# An antibody Fv against ENY2

The starting design is an antibody Fv that sits against a largely helical surface of the transcription and mRNA export factor ENY2 from Ceratopteris richardii. All structures here are computed, and every verdict on binding comes from prediction rather than measurement.

Target: MRASVNRPPTPDGDEEKAAEPTLQEIINIKLIESGEKEKLKELLRERLIECGWKDEMKGYCRALTRKRGRADVTLDELIRTITPKGRSSVPDSVKAELLQRIRSFLLSAAL

Starting design: VH: EVQLVQSGAEVKKPGASVKVSCKASGYTFTDYVMHWVRQAPGQGLEWMGRIVPRSGLTNYAQKFQGRVTMTRDTSISTAYMELSRLRSDDTAVYYCARGYGDYWGQGTLVTVSS VL: QSVLTQPPSVSEAPRQRVTISCSGSSSNIGDFSVHWYQQLPGKAPKLLIYYTDYRSAGVSDRFSGSKSGTSASLAISGLQSEDEADYYCAAYDYSSSERVFGGGTKLTVL

Predicted structure:
């Protein structure tokens, strides 16, 4: 008897989870569709300049290049080395400002 | 409350130097660039440069390169701007401004007269 | 001379609307936000508009900002005598790595 054939395969977890989007997915879609996500990226870029982040990362890159010699540093090594430094160097005030703007957008969008 | 409080007015002779201070309070001093902007009598705003308080990195307007020095003391949340080899056209009000200019100091009048 | 170009003066009658222009280039206004400051006589500049179209806290909704291409505008509706001041635009310029200002516009309410 092929009773085991009557038992459907365990559904793919992606199929079961596709019924409803998460709150994070809903927020992301609203940001994209309104154009607010692109505006937030532009504000972040400018805020990073205004807090000195860009200047500090340039300085870090120059120091790494000078220490290792220019010919001994590949682009991949530079990116891999500075990425954790870049993330850890973002001030809490910049993160807080972005969160405040996201909250303000969501309040106005909820109308 | 964010405040930027600058040092008092100064009178200088040509060839001298002046150092203006800007004491910050009410925010994390190392989280914002500090700009220096001057305004000659009856004239517009002129950007002089900026300092990153966390690192001390500076960027100066080309007009002032070689004459301006910007420093800070993070232990007392104070930024400094020093302008050397003063001449009469350096007579102006000198301002500090945080970041994109949401807060400005009250201004420091520097008069250069012979 | 200023990198950003503003008209030296504008004037308009009370309760009317005025715009103040700020012309730049692709290296500043084209890629970066514009900030606007009001300066009353004898006072430090005061932020009105930041990141092109956000009003600073306590600023009346009679003030608004916008940009298109390499130009920006400050609009003031319902003009009042207390709006008489000098107005400055500013932006970051990536080609010089400097903050650049307009030459300023004196607003007169007739």
């Amino acid at each position: 008897m092929r009773a085991s054939v009557n038992r459907p395969p365990t559904p793919d977890g992606d199929e079961e989870k596709a019924a409803e989007p998460t709150l994070q997915e809903i927020i992301n879609i609203k940001l994209i569709e309104s154009g607010e996500k692109e505006k937030l990226k532009e504000l972040l870029r400018e805020r990073l300049i205004e807090c000195g982040w860009k200047d500090e990362m340039k300085g870090y890159c120059r120091a790494l290049t000078r220490k290792r010699g220019r010919a001994d540093v590949t682009l991949d090594e530079l990116i891999r080395t500075i990425t954790p430094k870049g993330r850890s160097s973002v001030p809490d005030s910049v993160k807080a400002e972005l969160l405040q703007r996201i909250r303000s957008f969501l309040l106005s969008a909820a109308l | 409350e964010v405040q930027l409080v600058q040092s008092g007015a100064e009178v200088k002779k040509p060839g001298a130097s002046v150092k203006v201070s800007c004491k910050a309070s009410g925010y994390t001093f190392t989280d914002y660039v500090m700009h220096w902007v001057r305004q000659a009598p009856g004239q517009g705003l002129e950007w002089m440069g900026r300092i990153v308080p966390r690192s001390g990195l500076t960027n100066y307007a080309q007009k002032f390169q070689g004459r301006v020095t910007m420093t800070r003391d993070t232990s007392i949340s104070t930024a400094y701007m020093e302008l050397s080899r003063l001449r009469s056209d350096d007579t102006a009000v000198y301002y500090c401004a945080r970041g994109y200019g949401d807060y400005w100091g009250q201004g420091t009048l520097v008069t250069v007269s012979s | 001379q200023s990198v950003l170009t503003q008209p030296p003066s504008v004037s308009e009658a009370p309760r009317q609307r005025v715009t103040i222009s700020c012309s730049g280039s692709s290296s500043n206004i084209g890629d970066f936000s514009v900030h606007w400051y009001q300066q009353l006589p004898g006072k430090a500049p005061k932020l009105l508009i930041y990141y092109t179209d956000y009003r600073s806290a306590g600023v009346s909704d009679r003030f608004s900002g916008s940009k298109s291409g390499t130009s920006a505008s400050l609009a003031i509706s319902g003009l009042q005598s207390e709006d008489e001041a000098d107005y400055y635009c500013a932006a970051y310029d990536y080609s010089s790595s400097e903050r650049v200002f307009g030459g300023g516009t004196k607003l007169t309410v007739l």

Numbering runs sequentially along each chain. Binder residues are marked heavy or light, and all others belong to the target. The light chain lies along the helix carrying K39, E46 and I49, the heavy chain covers D55, E56, P91 and S93, and both reach E50. Each step is compared with the template, the best design so far.

## The contacts along the helix and its flanks

Step 1 makes heavy R50->K / light S33->H / light D53->S. The original residues form a salt bridge with D55, hydrogen bonds with E46 and a salt bridge with K39, respectively. The variant is predicted to bind far worse and has no reliable placement. Three polar links are disturbed at once, so no single change can be blamed.

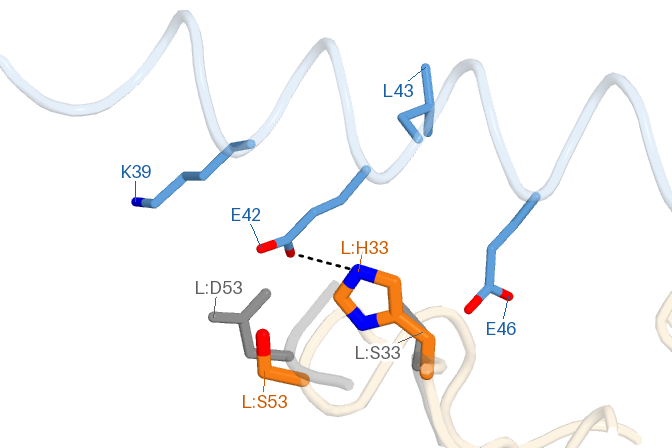
Light S33->H / light D53->S near K39, E42, L43 and E46, with old side chains gray, new ones orange and target residues blue. Each close-up shows one of several predicted models, with close polar atoms joined by dashes; some don't hold up in repeat predictions, and the text doesn't count them.

Step 2 tries heavy Y32->E / heavy S55->P / light Y92->E. Heavy Y32 hydrogen-bonds to and rests against R47, heavy S55 touches E56, and light Y92 meets I49. This is predicted to weaken binding greatly, leaving the pose uncertain. Trading two rings for negative charges near an acidic surface may hurt, as may proline's constraint on the backbone.

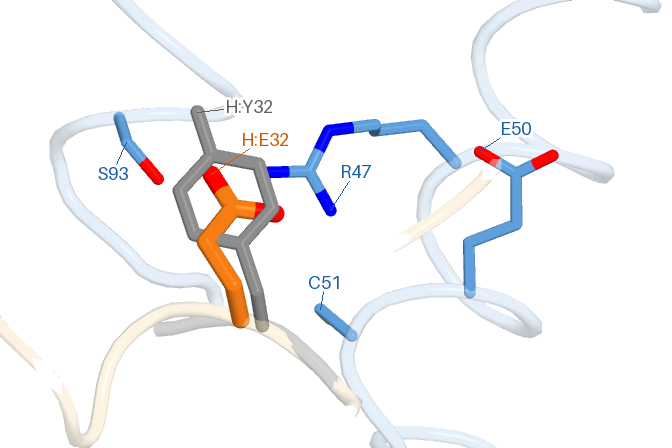
Heavy Y32->E, overlaid on the template's pose, with R47, E50, C51 and S93.

Step 3 is light Y51->L, replacing a tyrosine that lies against L43 and E46 and hydrogen-bonds to E50. Alone, it is predicted to make binding much weaker. No dependable pose emerges, plausibly because leucine supplies neither the broad ring nor the hydroxyl.

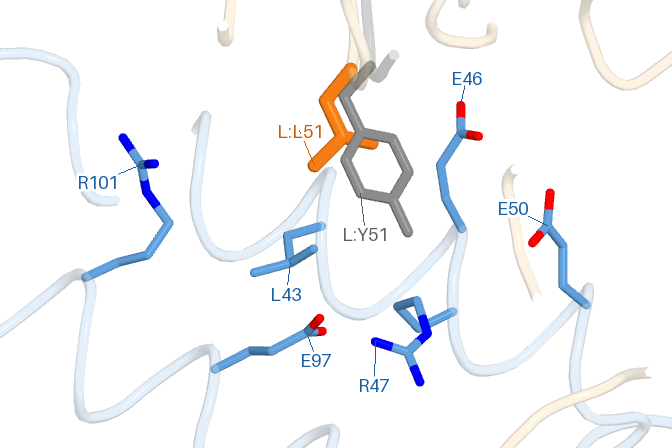
Light Y51->L among L43, E46, R47, E50, E97 and R101.

In step 4, light S33->A alters a serine that bonds to E46 through both backbone and side chain. The design is predicted to bind far worse, and its position becomes unclear. Alanine lacks only the hydroxyl, which suggests that this small donor matters for holding the acidic helix.

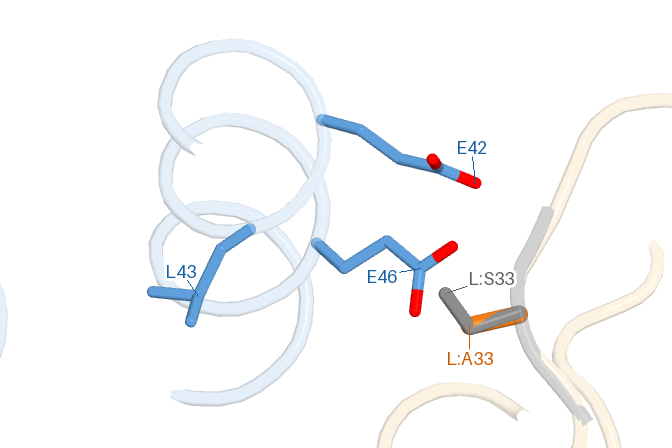
Light S33->A beside E42, L43 and E46.

## The heavy loops around E50 and D55

Step 5 combines heavy R50->G / heavy L57->V / heavy G99->V. The arginine pairs with D55, the leucine covers D55 and E56, and the glycine grazes E50. Predicted binding weakens sharply, with no settled pose. Lost contact around D55 or crowding near E50 could each be responsible.

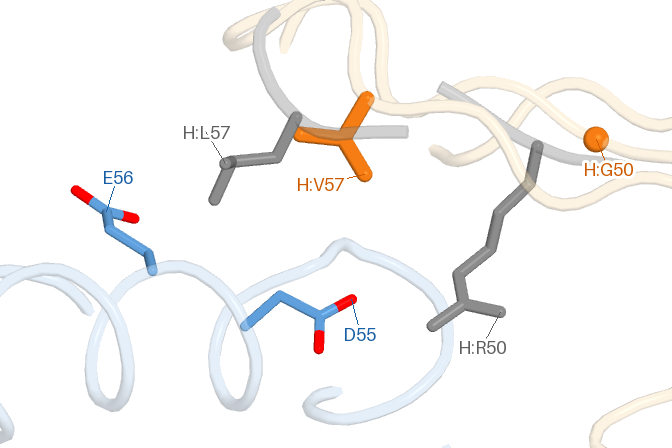
Heavy L57->V / heavy R50->G near D55 and E56.

Step 6, heavy Y100->R, replaces a ring resting against E50. It is predicted to strengthen binding and becomes the template. The arginine keeps that contact and adds a salt bridge to E50, while light R99 loses its own. A positive charge probably suits this acidic patch enough to offset the nearby R47.

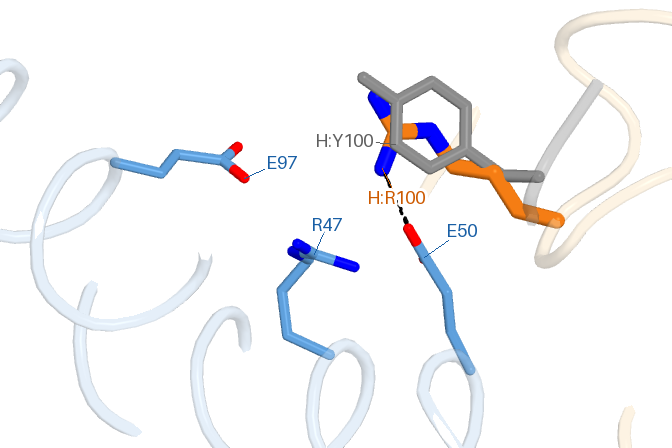
Heavy Y100->R with R47, E50 and E97.

Step 7 makes heavy D31->T / heavy Y32->G / light Y51->F. In this template, heavy D31 hydrogen-bonds to S93, heavy Y32 touches E50, and light Y51 retains its contacts with L43, E46 and E50. The result is predicted to bind much worse and cannot be placed with confidence. The missing light Y51 hydroxyl would fit step 3, but deleting the heavy Y32 ring could matter as much.

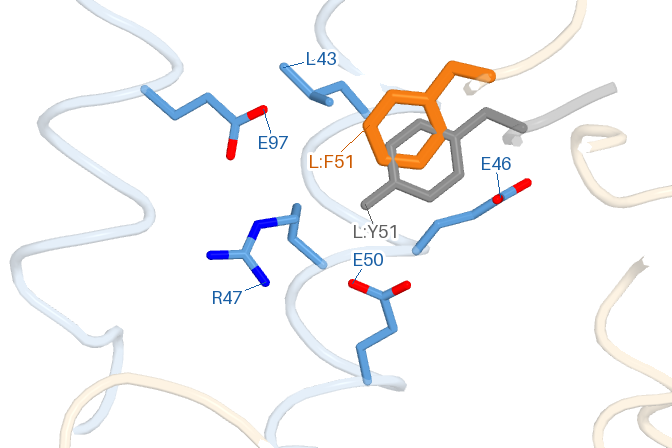
Light Y51->F beside L43, E46, R47, E50 and E97.

Step 8 is heavy V52->N, where valine nestles against G52, D55 and E56. Predicted binding is about the same, so the template stays. Asparagine hydrogen-bonds to E56, apparently an even trade for the lost packing.

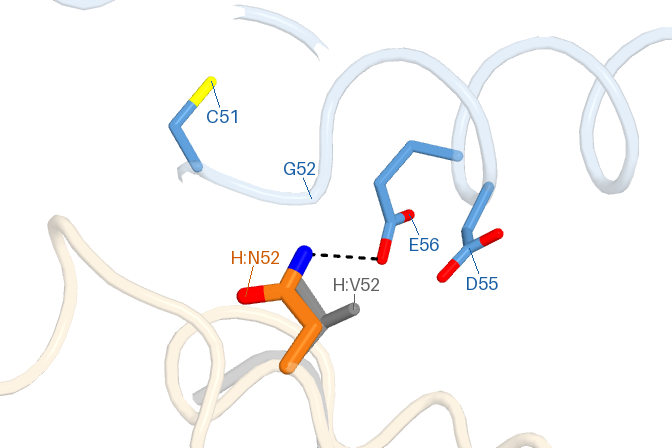
Heavy V52->N near C51, G52, D55 and E56.

## The light-chain rings

Step 9, light Y54->F, removes the hydroxyl from a residue that now only brushes K39 and R101. The prediction hardly moves, and tyrosine is kept. Phenylalanine settles against L43 and R101, suggesting that the hydroxyl is dispensable in this template.

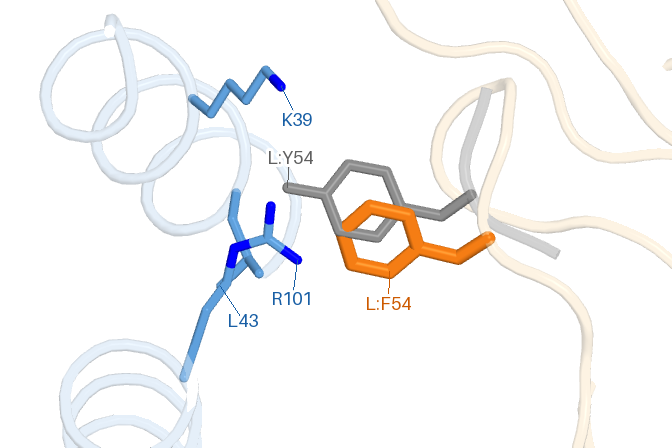
Light Y54->F with K39, L43 and R101.

In step 10, light F32->H replaces a ring leaning on R45 and I49. This design is predicted to bind better and is carried forward. Histidine forms a hydrogen bond to E46. A polar ring likely suits this charged stretch of helix better than a purely hydrophobic one.

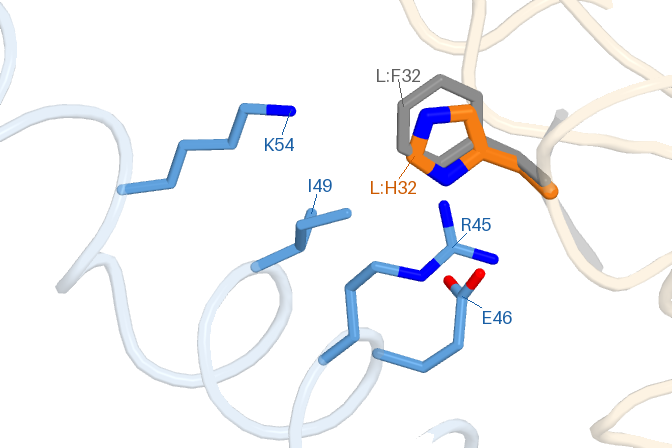
Light F32->H near R45, E46, I49 and K54.

## The end of the helix and the adjoining loop

Step 11 tries heavy R50->L / heavy R54->H / heavy S55->V. The arginines form salt bridges with D55 and E56, respectively, and the serine touches E56. Together the changes are predicted to weaken binding severely. Leucine now lies against D55, histidine hydrogen-bonds to E56, and valine sits beside E56. Heavy V52 loses contact with both acids, and light Y50 loses a bond to R101. Replacing two charge pairs while putting hydrophobic groups beside carboxylates is a likely cause.

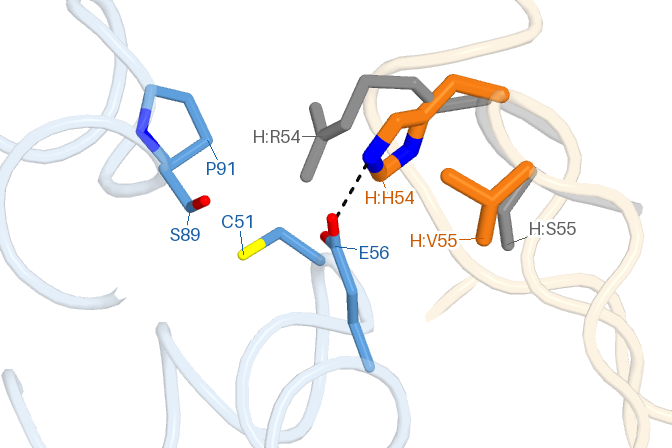
Heavy R54->H / heavy S55->V with C51, E56, S89 and P91.

Step 12 makes heavy V33->S / heavy G99->S / light S97->E. The valine touches E50 and shares a backbone hydrogen bond with it, the glycine skims E50, and the light-chain serine bonds to K58. The combination is predicted to bind better and becomes the template.

Both new serines hydrogen-bond to E50, while light E97 finds no steady partner. The pose shifts: the heavy D31 backbone bonds to R47 and heavy R54 reaches C51, while heavy R50 lets go of D55 and heavy V52 eases away from G52 and D55. Small donors around E50 are a plausible explanation, though no change is tested alone.

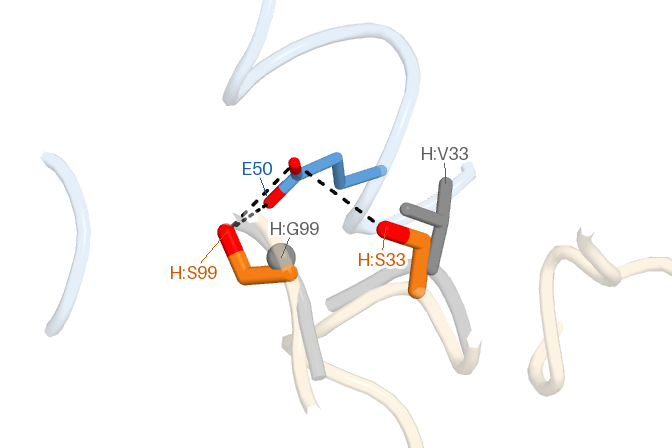
Heavy V33->S / heavy G99->S at E50, with the old binder overlaid on the new pose.

## The edge near P91 and S93

Step 13 is heavy D31->Y. The aspartate touches P91, hydrogen-bonds to S93 and holds R47 through its backbone. Predicted binding is essentially unchanged, and the template stands. Tyrosine keeps the backbone bond and lies against P91 and S93, so added packing may compensate for the lost side-chain bond.

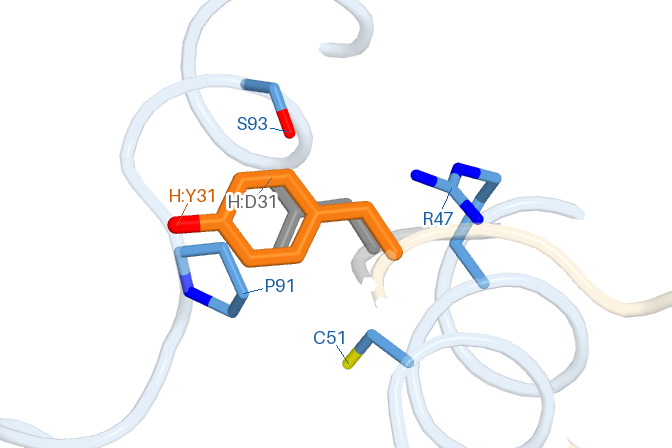
Heavy D31->Y with R47, C51, P91 and S93.

Step 14 combines heavy D31->E / heavy R54->K / heavy R100->W. Heavy D31 has the contacts just described, heavy R54 touches C51 and bonds to its backbone, and heavy R100 now pairs with E97 while lying near R47. The variant is predicted to bind about equally well and is not adopted. Glutamate retains P91 and S93, lysine meets G52, and tryptophan hydrogen-bonds to E46. Losing a salt bridge may be balanced by that new bond and by relief from the charge of R47.

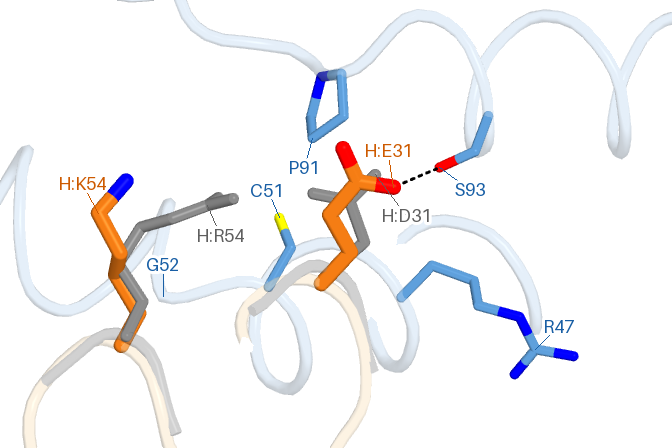
Heavy D31->E / heavy R54->K near R47, C51, G52, P91 and S93.

## The flanks of the shifted interface

Step 15 tries heavy T30->I / heavy D31->L / light Y54->K. Heavy T30 grazes E50 and C51, heavy D31 engages R47, P91 and S93, and light Y54 lies against E36, K39 and R101, bonding to E36. The design is predicted to bind far worse, with no trustworthy pose. Lysine near K39 and R101 may be repelled, but the heavy-chain changes could also contribute.

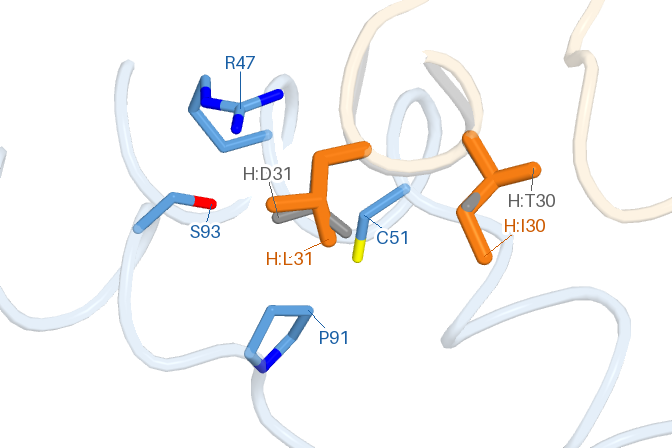
Heavy D31->L / heavy T30->I, overlaid on the template's pose, with R47, C51, P91 and S93.

Step 16 makes heavy T30->L / heavy Y32->I / light D53->L. The threonine is again just within reach of E50 and C51, the tyrosine rests on R47, and the aspartate pairs with K39. A large loss of binding is predicted, and the placement is unresolved. Aliphatic side chains probably fit these polar surroundings poorly, though their effects cannot be separated.

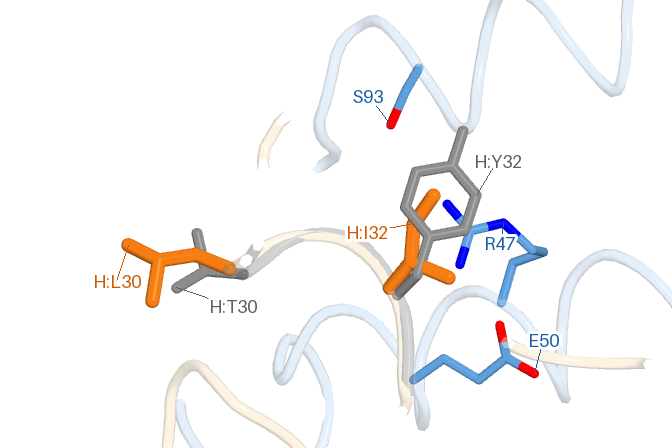
Heavy Y32->I / heavy T30->L, overlaid on the template's pose, with R47, E50 and S93.

Step 17, heavy V52->Y, enlarges a residue in only faint contact with I49, E50, G52 and D55. It is predicted to weaken binding drastically, and no clear pose results. Since the compact asparagine was tolerated in an earlier template, a lack of room is the likely problem.

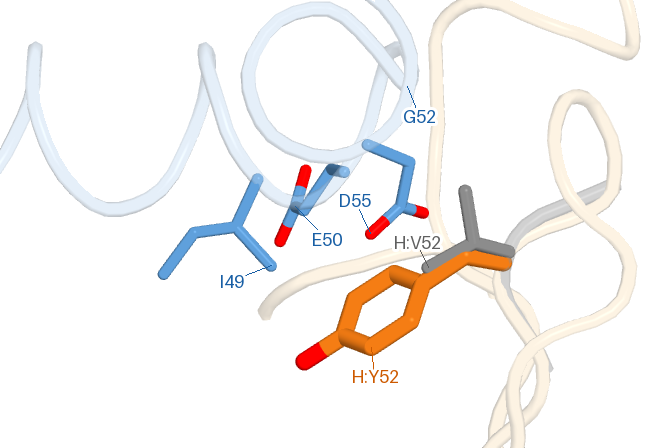
Heavy V52->Y, overlaid on the template's pose, with I49, E50, G52 and D55.

## What the ENY2 surface asks of a binder

The best design is that of step 12, carrying heavy V33->S / heavy G99->S / heavy Y100->R / light F32->H / light S97->E. It is predicted to bind far better than the start, with a confidently modelled interface.

Final design: VH: EVQLVQSGAEVKKPGASVKVSCKASGYTFTDYSMHWVRQAPGQGLEWMGRIVPRSGLTNYAQKFQGRVTMTRDTSISTAYMELSRLRSDDTAVYYCARSRGDYWGQGTLVTVSS VL: QSVLTQPPSVSEAPRQRVTISCSGSSSNIGDHSVHWYQQLPGKAPKLLIYYTDYRSAGVSDRFSGSKSGTSASLAISGLQSEDEADYYCAAYDYSSEERVFGGGTKLTVL

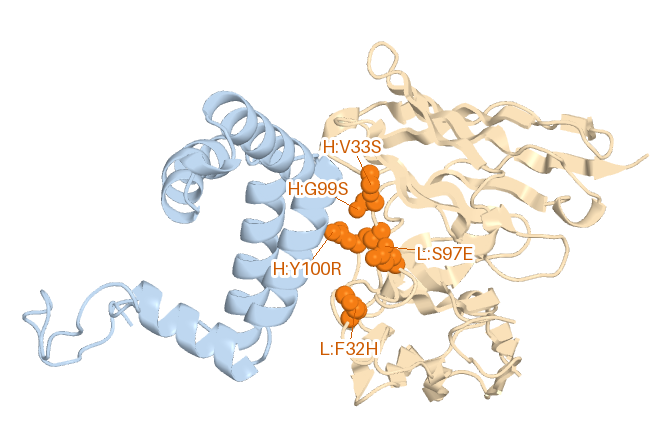
The final complex, with the target pale blue, the binder pale orange and side chains that differ from the start as orange spheres.

The predictions favor hydrogen-bond donors along the target's acidic helix. In the final pose, heavy S33 and heavy S99 bond to E50, light S33 to E42, and light Y51 to E46 while covering L43. Histidine is preferred to phenylalanine at light 32, although its bond to E46 does not persist after the shift.

Around this center, heavy R100 pairs with E97, light D53 pairs with K39, and heavy Y32 rests against R47. Light Y50 and light Y54 meet R101, while heavy S55 and heavy L57 hold D55. There is some latitude at heavy 31, which accepts tyrosine, and at light 54, which accepted phenylalanine before the shift.

The predictions argue most directly against stripping the hydroxyl from light S33, swapping light Y51 for leucine, or putting a bulky ring at heavy 52. On the less specific evidence of combined changes, they also discourage replacing heavy Y32 or exchanging several charged contacts for hydrophobic side chains.